Engineer: The target is the Mor transcription activator domain-containing protein from Clostridium.

Target sequence: MSYIKATEVLPKEVLDLIQEYVEGKYIYIPKKECNRKPWGETTKSKKETYNRNLQIYKKYKEGISIKDLSEMYYLSPKSIQRIILKIKREI

Starting minibinder: SPDDEDDAKFIIKNFERLRRQTSDPKLKKLFDLLVKFTRKLILRIRAVAADKRPSAAAKRYIFVTNRVLQTVAGALKDVVRRQQ

Backbone model:
């Protein structure tokens, strides 16, 4: 499988500055080569999102705050709250 | 995702916080550029949200770009912590 390089979305000036500070040269996002559909609509993307959401809910039940979850996952507090409610309704 | 704009706004807040935590002028410039770029992404998110039939490419760009920015925020948070 190939990863999407940050070079595909970020301006060169931004990438050059990031690379001055971040070792490993490039930032990668996993990409499924075999899919012609948008990532947000594929079966794999749905599974990855669901698994992330289960992890968020598990941490919430263990007592980790919405603020801390927001910082851990780089999702807004609204998104975290919505995820928690959605998973709670499904169990 | 209906949360794309809120997530992008939250990413901006994270970049602004990290900018305040570092005294490194090049890193401050990088955060300013990332905020500016993410504001442009918000305009794109709003345009897609208003479109009755947005293209698959436009939706993919928003999804990928949000994920890249989340990864960048994490990597640069580590950089800022190591400076302290």
């Amino acid at each position: 499988m190939s990863y999407i390089k940050a070079t595909e979305v970020l301006p060169k000036e931004v990438l050059d500055l990031i690379q001055e500070y971040v070792e490993g040269k490039y930032i990668y996002i996993p990409k499924k080569e075999c899919n012609r559909k948008p990532w947000g609509e594929t079966t794999k993307s749905k599974k990855e999102t669901y698994n992330r959401n289960l992890q968020i809910y598990k941490k919430y039940k263990e007592g980790i705050s919405i603020k801390d979850l927001s910082e851990m996952y780089y999702l807004s507090p609204k998104s975290i709250q919505r995820i928690i409610l959605k998973i709670k309704r499904e169990i | 995702s209906p949360d794309d704009e809120d997530d992008a706004k939250f990413i901006i807040k994270n970049f602004e916080r990290l900018r305040r935590q570092t005294s490194d002028p090049k890193l401050k410039k990088l955060f300013d550029l990332l905020v500016k770029f993410t504001r442009k992404l918000i305009l794109r998110i709003r345009a897609v949200a208003a479109d009755k039939r947005p293209s698959a490419a436009a939706k993919r760009y928003i999804f990928v770009t949000n994920r890249v920015l989340q990864t960048v925020a994490g990597a640069l948070k580590d950089v800022v912590r190591r400076q302290q």

Analyst: All structures and binding outcomes here come from computed models of the complex, not from measurements.

Engineer: What happens with D6E and F10V, in the binder's first helix?

Analyst: The modelled interface is about as good as before. Binder D6 forms a salt bridge with target K78, whereas E6 only grazes target S76. The smaller valine keeps phenylalanine's contacts with target Y74, L75 and S76 but not S70 or P77. These losses seem tolerable, and the starting design remains the running best.

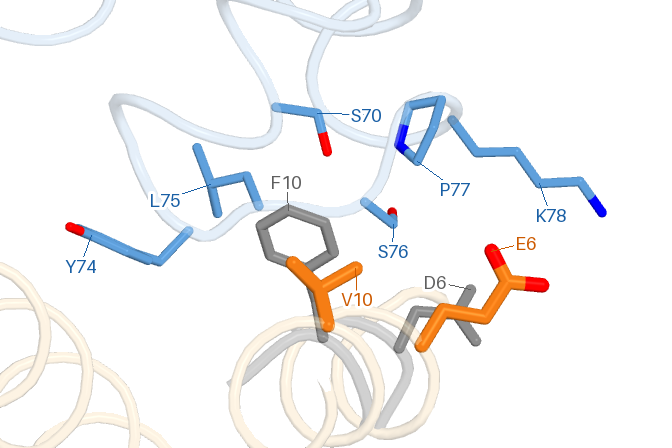
Binder mutations D6E and F10V near target Y74, S76 and K78, with old side chains gray, new ones orange and target residues blue. Throughout, dashed lines are the polar contacts of just the one model drawn; the description keeps to bonds found in a majority of the models.

Engineer: And L30F in helix 2, with Q70Y in helix 3?

Analyst: The modelled interface deteriorates sharply, and both are dropped. Binder L30 rests against target V14, L17 and I18, and Q70 against target Y74. The mutant cannot be placed reliably, so its contacts are unknown. Either larger ring might crowd its site.

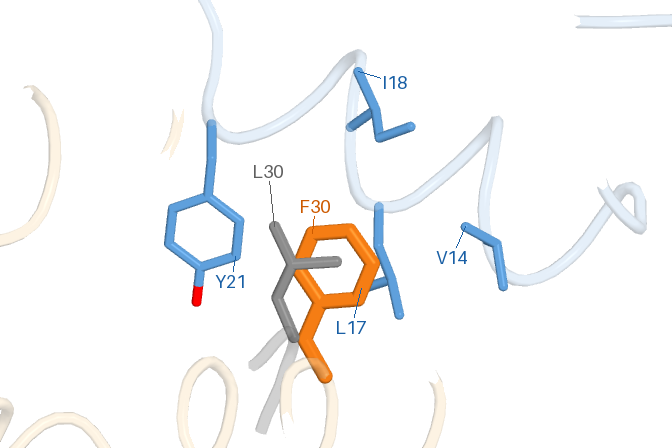
Binder mutation L30F beside target V14, L17, I18 and Y21.

Engineer: What does R60Y do in helix 3?

Analyst: It leaves the modelled interface essentially unchanged, so R60 stays. The arginine brushes target K37, while tyrosine lies against target K32, an exchange with no evident benefit.

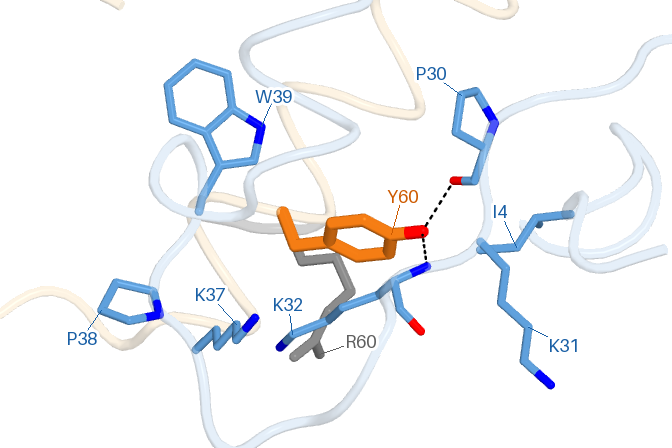
Binder mutation R60Y near target K32, K37 and W39.

Engineer: How about V64D and A73S, on the same helix?

Analyst: The modelled interface holds level. Binder position 64 trades a faint contact with target V9 for a salt bridge to target K5, while serine loosens position 73's contact with target Y74. Contacts also appear with target T42, V9 and Y26. Gains and losses may cancel, and neither mutation is kept.

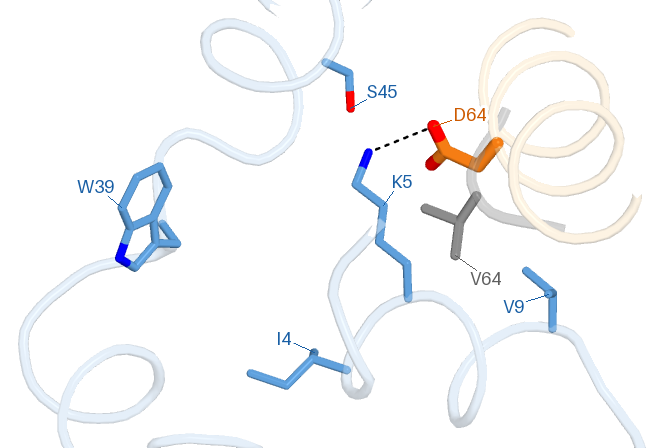
Binder mutation V64D near target K5 and V9.

Engineer: What of R60K with R67D, also in helix 3?

Analyst: There is no real change in the modelled interface, so neither carries forward. Binder K60 leans on target W39 in place of arginine's light contact with K37. Position 67 has no lasting target partner here with either charge.

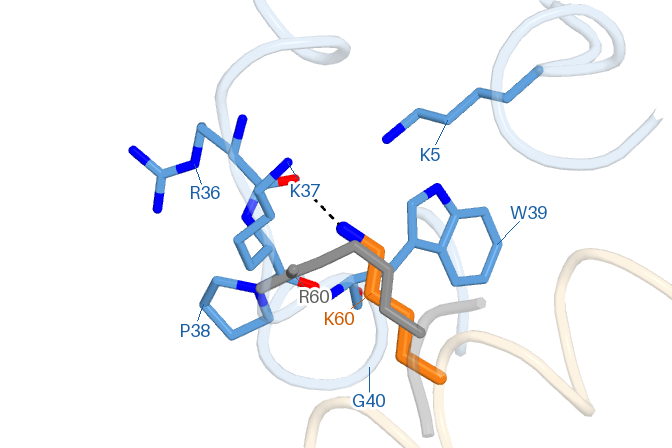
Binder mutation R60K near target K37 and W39.

Engineer: Suppose K29L in helix 2 is paired with T71S in helix 3?

Analyst: The modelled interface stays comparable, and the running best stands. Binder K29's salt bridge to target E13 gives way to a hydrophobic contact with target L17. Serine, lacking threonine's methyl group, loses target I27. The new leucine contact may compensate.

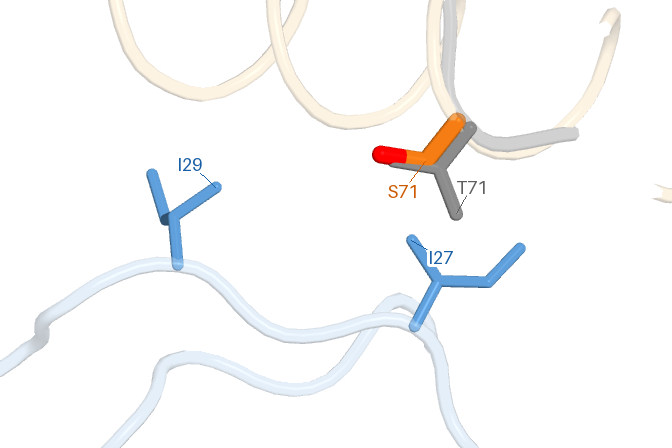
Binder mutation T71S beside target I27 and I29.

Engineer: What comes of L18Y, in helix 1?

Analyst: The modelled interface improves, and Y18 enters the running best. Leucine has no persistent target contact, while the longer tyrosine just reaches target Y74. Binder T65 and K77 gain contacts with target V9 and Y74 respectively, though binder K26 loses target Y21. With so light a direct contact, the benefit may partly reflect a shift in how the binder sits.

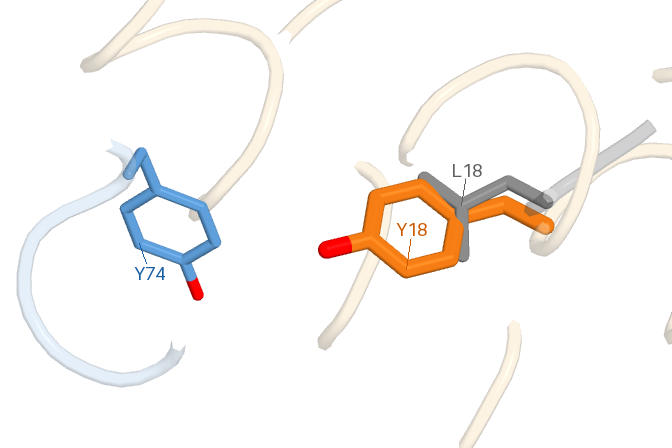
Binder mutation L18Y beside target Y74.

Engineer: And D7S with Y18A, both in helix 1?

Analyst: This pair makes the modelled interface deteriorate and is discarded. Binder D7 hydrogen-bonds to target S76, including its backbone, and to S79. Serine instead bonds to the backbone of target Y74, while A18 no longer reaches the target. Binder D3, D6 and R67 also lose contacts. Disrupting the aspartate's network plausibly hurts, but so could removing the tyrosine.

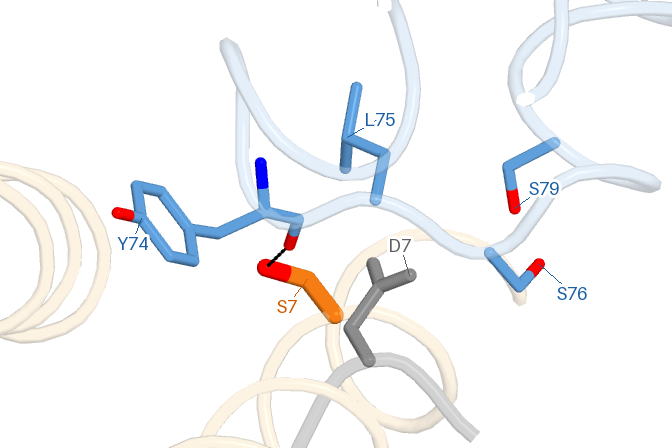
Binder mutation D7S near target Y74, S76 and S79.

Engineer: How does F10H fare?

Analyst: The modelled interface is much the same. Histidine keeps phenylalanine's contacts with target Y74, L75 and S76, loses E71, and hydrogen-bonds to target S70 and the backbones of S70 and L75. Those bonds may only repay the cost of taking a polar ring out of water. It is not adopted.

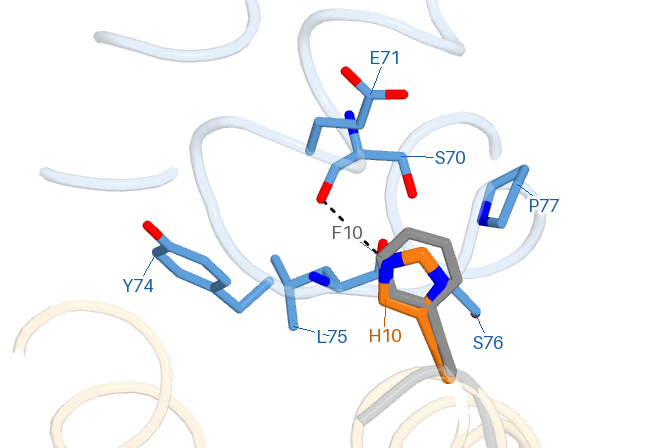
Binder mutation F10H among target S70, Y74, L75 and S76.

Engineer: What about K26R in helix 2 and R82M in helix 3?

Analyst: The modelled interface holds steady, and neither is retained. Arginine preserves binder K26's salt bridge to target E20. Methionine removes a positive charge near target K25 but finds no partner, which suggests that repulsion matters little.

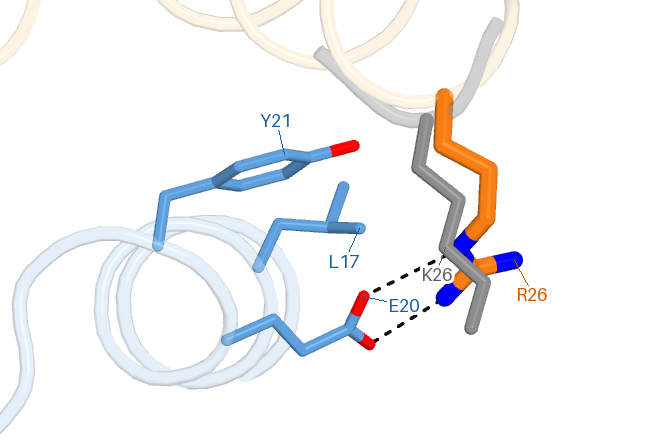
Binder mutation K26R near target E20 and Y21.

Engineer: The next round combines N14S in helix 1 with V64E. What happens?

Analyst: Together they improve the modelled interface, and both join the running best. Binder S14 settles against target Y74, which asparagine only skims. Binder Y18 now presses against that tyrosine and hydrogen-bonds to it, while binder K77 lets go of it. E64 turns valine's contact with target K5 into a salt bridge. The smaller serine may let helix 1 approach more closely, but the credit cannot be divided.

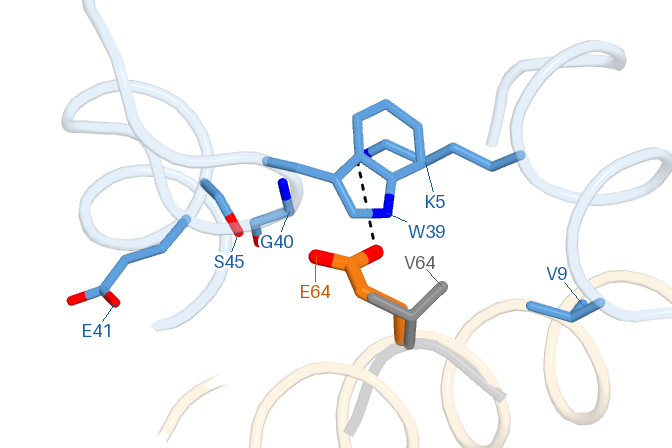
Binder mutation V64E near target K5, V9 and S45.

Engineer: And K26Y together with Q70M?

Analyst: The modelled interface deteriorates greatly, so both are rejected. Binder Y26 loses lysine's salt bridge to target E20 and only brushes L17 and Y21. Methionine touches target Y74 and L75 but lacks glutamine's hydrogen bond to the Y74 backbone. Binder S14's contact and Y18's hydrogen bond with Y74 also vanish. Either mutation could be responsible.

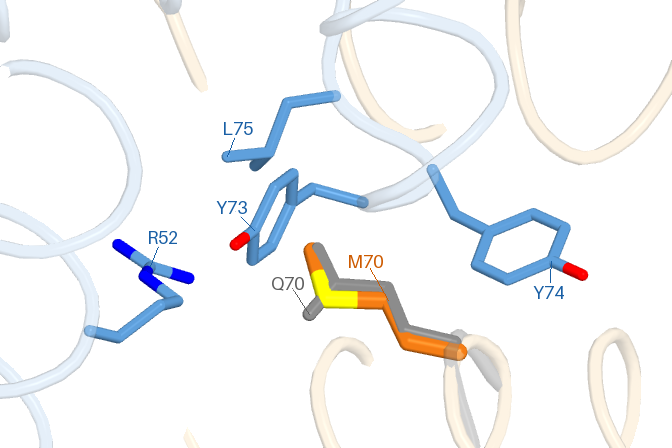
Binder mutation Q70M near target R52, Y74 and L75.

Engineer: What do G74A and K77I do in helix 3?

Analyst: They cause a large deterioration in the modelled interface and are left behind. Both binder positions go from grazing target Y74 to resting against it, while binder S14's contact and Y18's hydrogen bond with it disappear. New hydrogen bonds to target S45 and R52 do not compensate. Extra nonpolar bulk here may disturb how that ring meets helix 1.

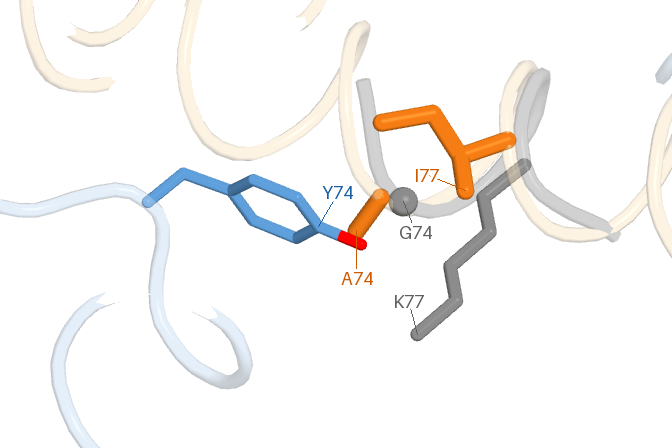
Binder mutations G74A and K77I beside target Y74.

Engineer: What about R60N?

Analyst: The modelled interface shows no appreciable change. In the running best, binder R60 hydrogen-bonds to the backbone of target W39 and touches G40. Asparagine keeps neither contact, so they appear dispensable. R60 stays.

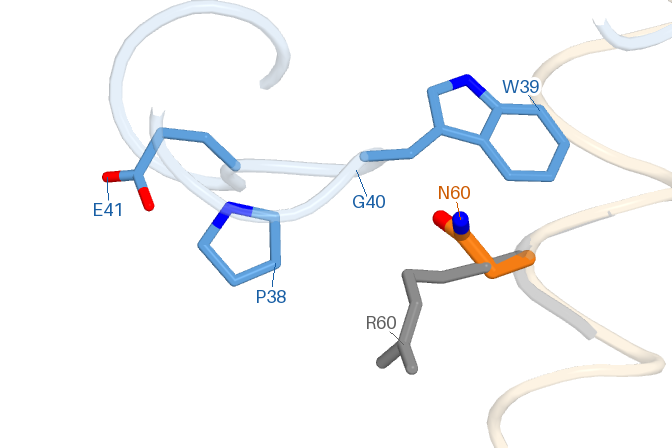
Binder mutation R60N near target W39 and G40.

Engineer: And Y18L, restoring the original leucine?

Analyst: The modelled interface deteriorates, so Y18 is kept. Leucine loses both the ring contact and the hydrogen bond to target Y74. As a lone mutation, this supports a contribution from the binder's tyrosine itself, probably through its reach and hydroxyl group.

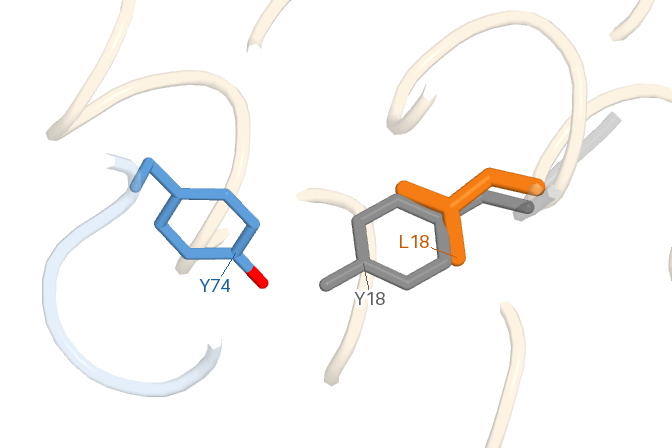
Binder mutation Y18L beside target Y74.

Engineer: How do D3S in helix 1 and A73M in helix 3 turn out?

Analyst: The modelled interface deteriorates steeply, and neither is kept. Binder D3 has a salt bridge to target R82 and a hydrogen bond to target S79, residues that serine scarcely reaches. M73 still touches target Y74, but binder S14 no longer does, and binder D6 loses target K78. Lost charge, added bulk or both could explain it.

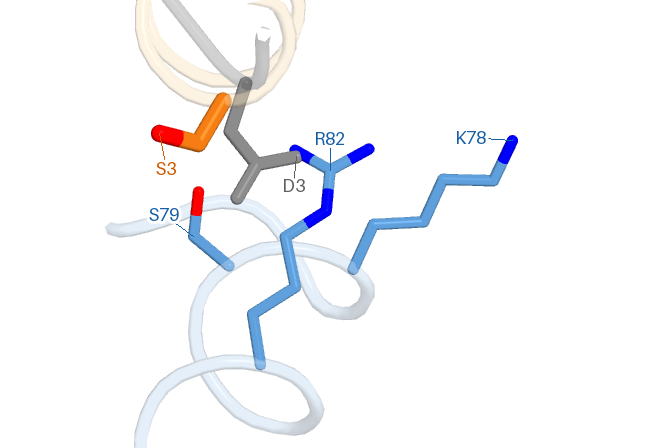
Binder mutation D3S near target K78, S79 and R82.

Engineer: What follows from F10N with G74V?

Analyst: Here the modelled interface deteriorates, leaving the running best in place. Binder N10 hydrogen-bonds to the backbone of target L75 but gives up phenylalanine's contacts with S70, E71 and Y74. Binder V74 lies against target Y74, which glycine hardly meets. Reduced nonpolar contact at 10 and crowding at 74 are both plausible causes.

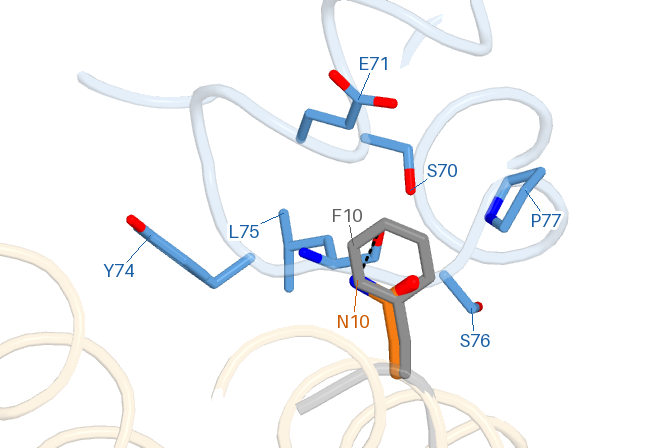
Binder mutation F10N among target S70, Y74, L75 and S76.

Engineer: And F10I with L43K, the latter in helix 2?

Analyst: The modelled interface improves, and both are carried forward. Isoleucine keeps only target Y74 and S76 from phenylalanine's patch, and binder position 43 has no stable target contact either way. Binder Q70 gains a hydrogen bond to target R52, as does the A73 backbone to target Y74, while binder D3 loses target S79 and D6 loses K78. Helix 3 may sit better, but the contacts do not clearly explain the gain or assign it to either mutation.

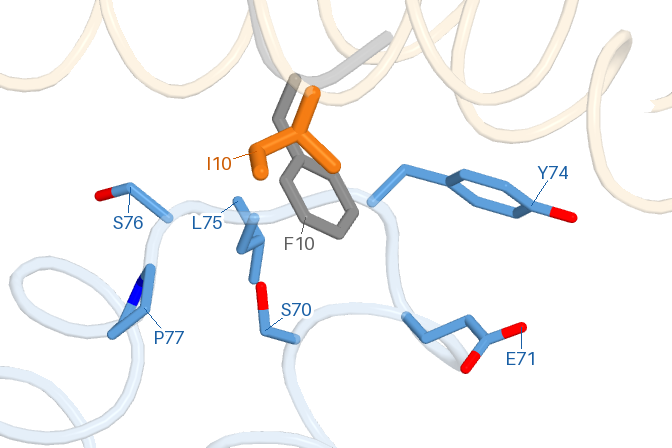
Binder mutation F10I near target Y74, L75 and S76.

Engineer: Which design is best overall?

Analyst: The one carrying F10I, N14S, L18Y, L43K and V64E. Its modelled interface is confidently predicted and greatly improved over the start.

Final sequence: SPDDEDDAKIIIKSFERYRRQTSDPKLKKLFDLLVKFTRKLIKRIRAVAADKRPSAAAKRYIFETNRVLQTVAGALKDVVRRQQ

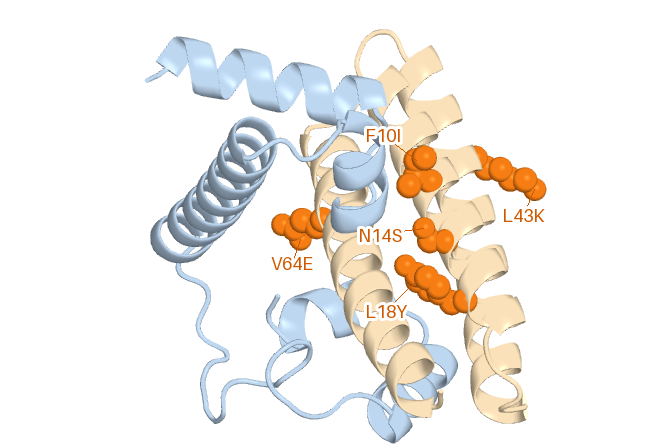
The whole final complex, with the target pale blue, the binder pale orange and side chains that differ from the start as orange spheres.

Engineer: So what does this target want from a binder?

Analyst: The predictions favor a close fit around target Y74, supplied by binder I10, S14, Y18, Q70 and A73. Tyrosine at 18 has the clearest support, while position 10 tolerates several side chains. Nearby, the favored design keeps acidic binder D3 against target R82, and D7 against target S76 and S79.

It also covers the target's hydrophobic stretch from V9 to V22 with binder L30, L33, L34, F37, V68, V72 and A75, though most of these are never varied. At the edge, binder position 26 offers lysine or arginine to target E20. Glutamate at 64 is less certain, since it ends up near the like-charged target E8 without its K5 salt bridge. Changes at binder position 60 make little difference.

The predictions argue against removing binder Y18. More tentatively, since the evidence comes from paired mutations, they disfavor losing the charges at 3, 7 and 26, replacing Q70, or adding nonpolar bulk at 30, 73, 74 and 77. More contact with target Y74 is not enough in itself: the favored arrangement keeps that ring against binder S14 and hydrogen-bonded to Y18.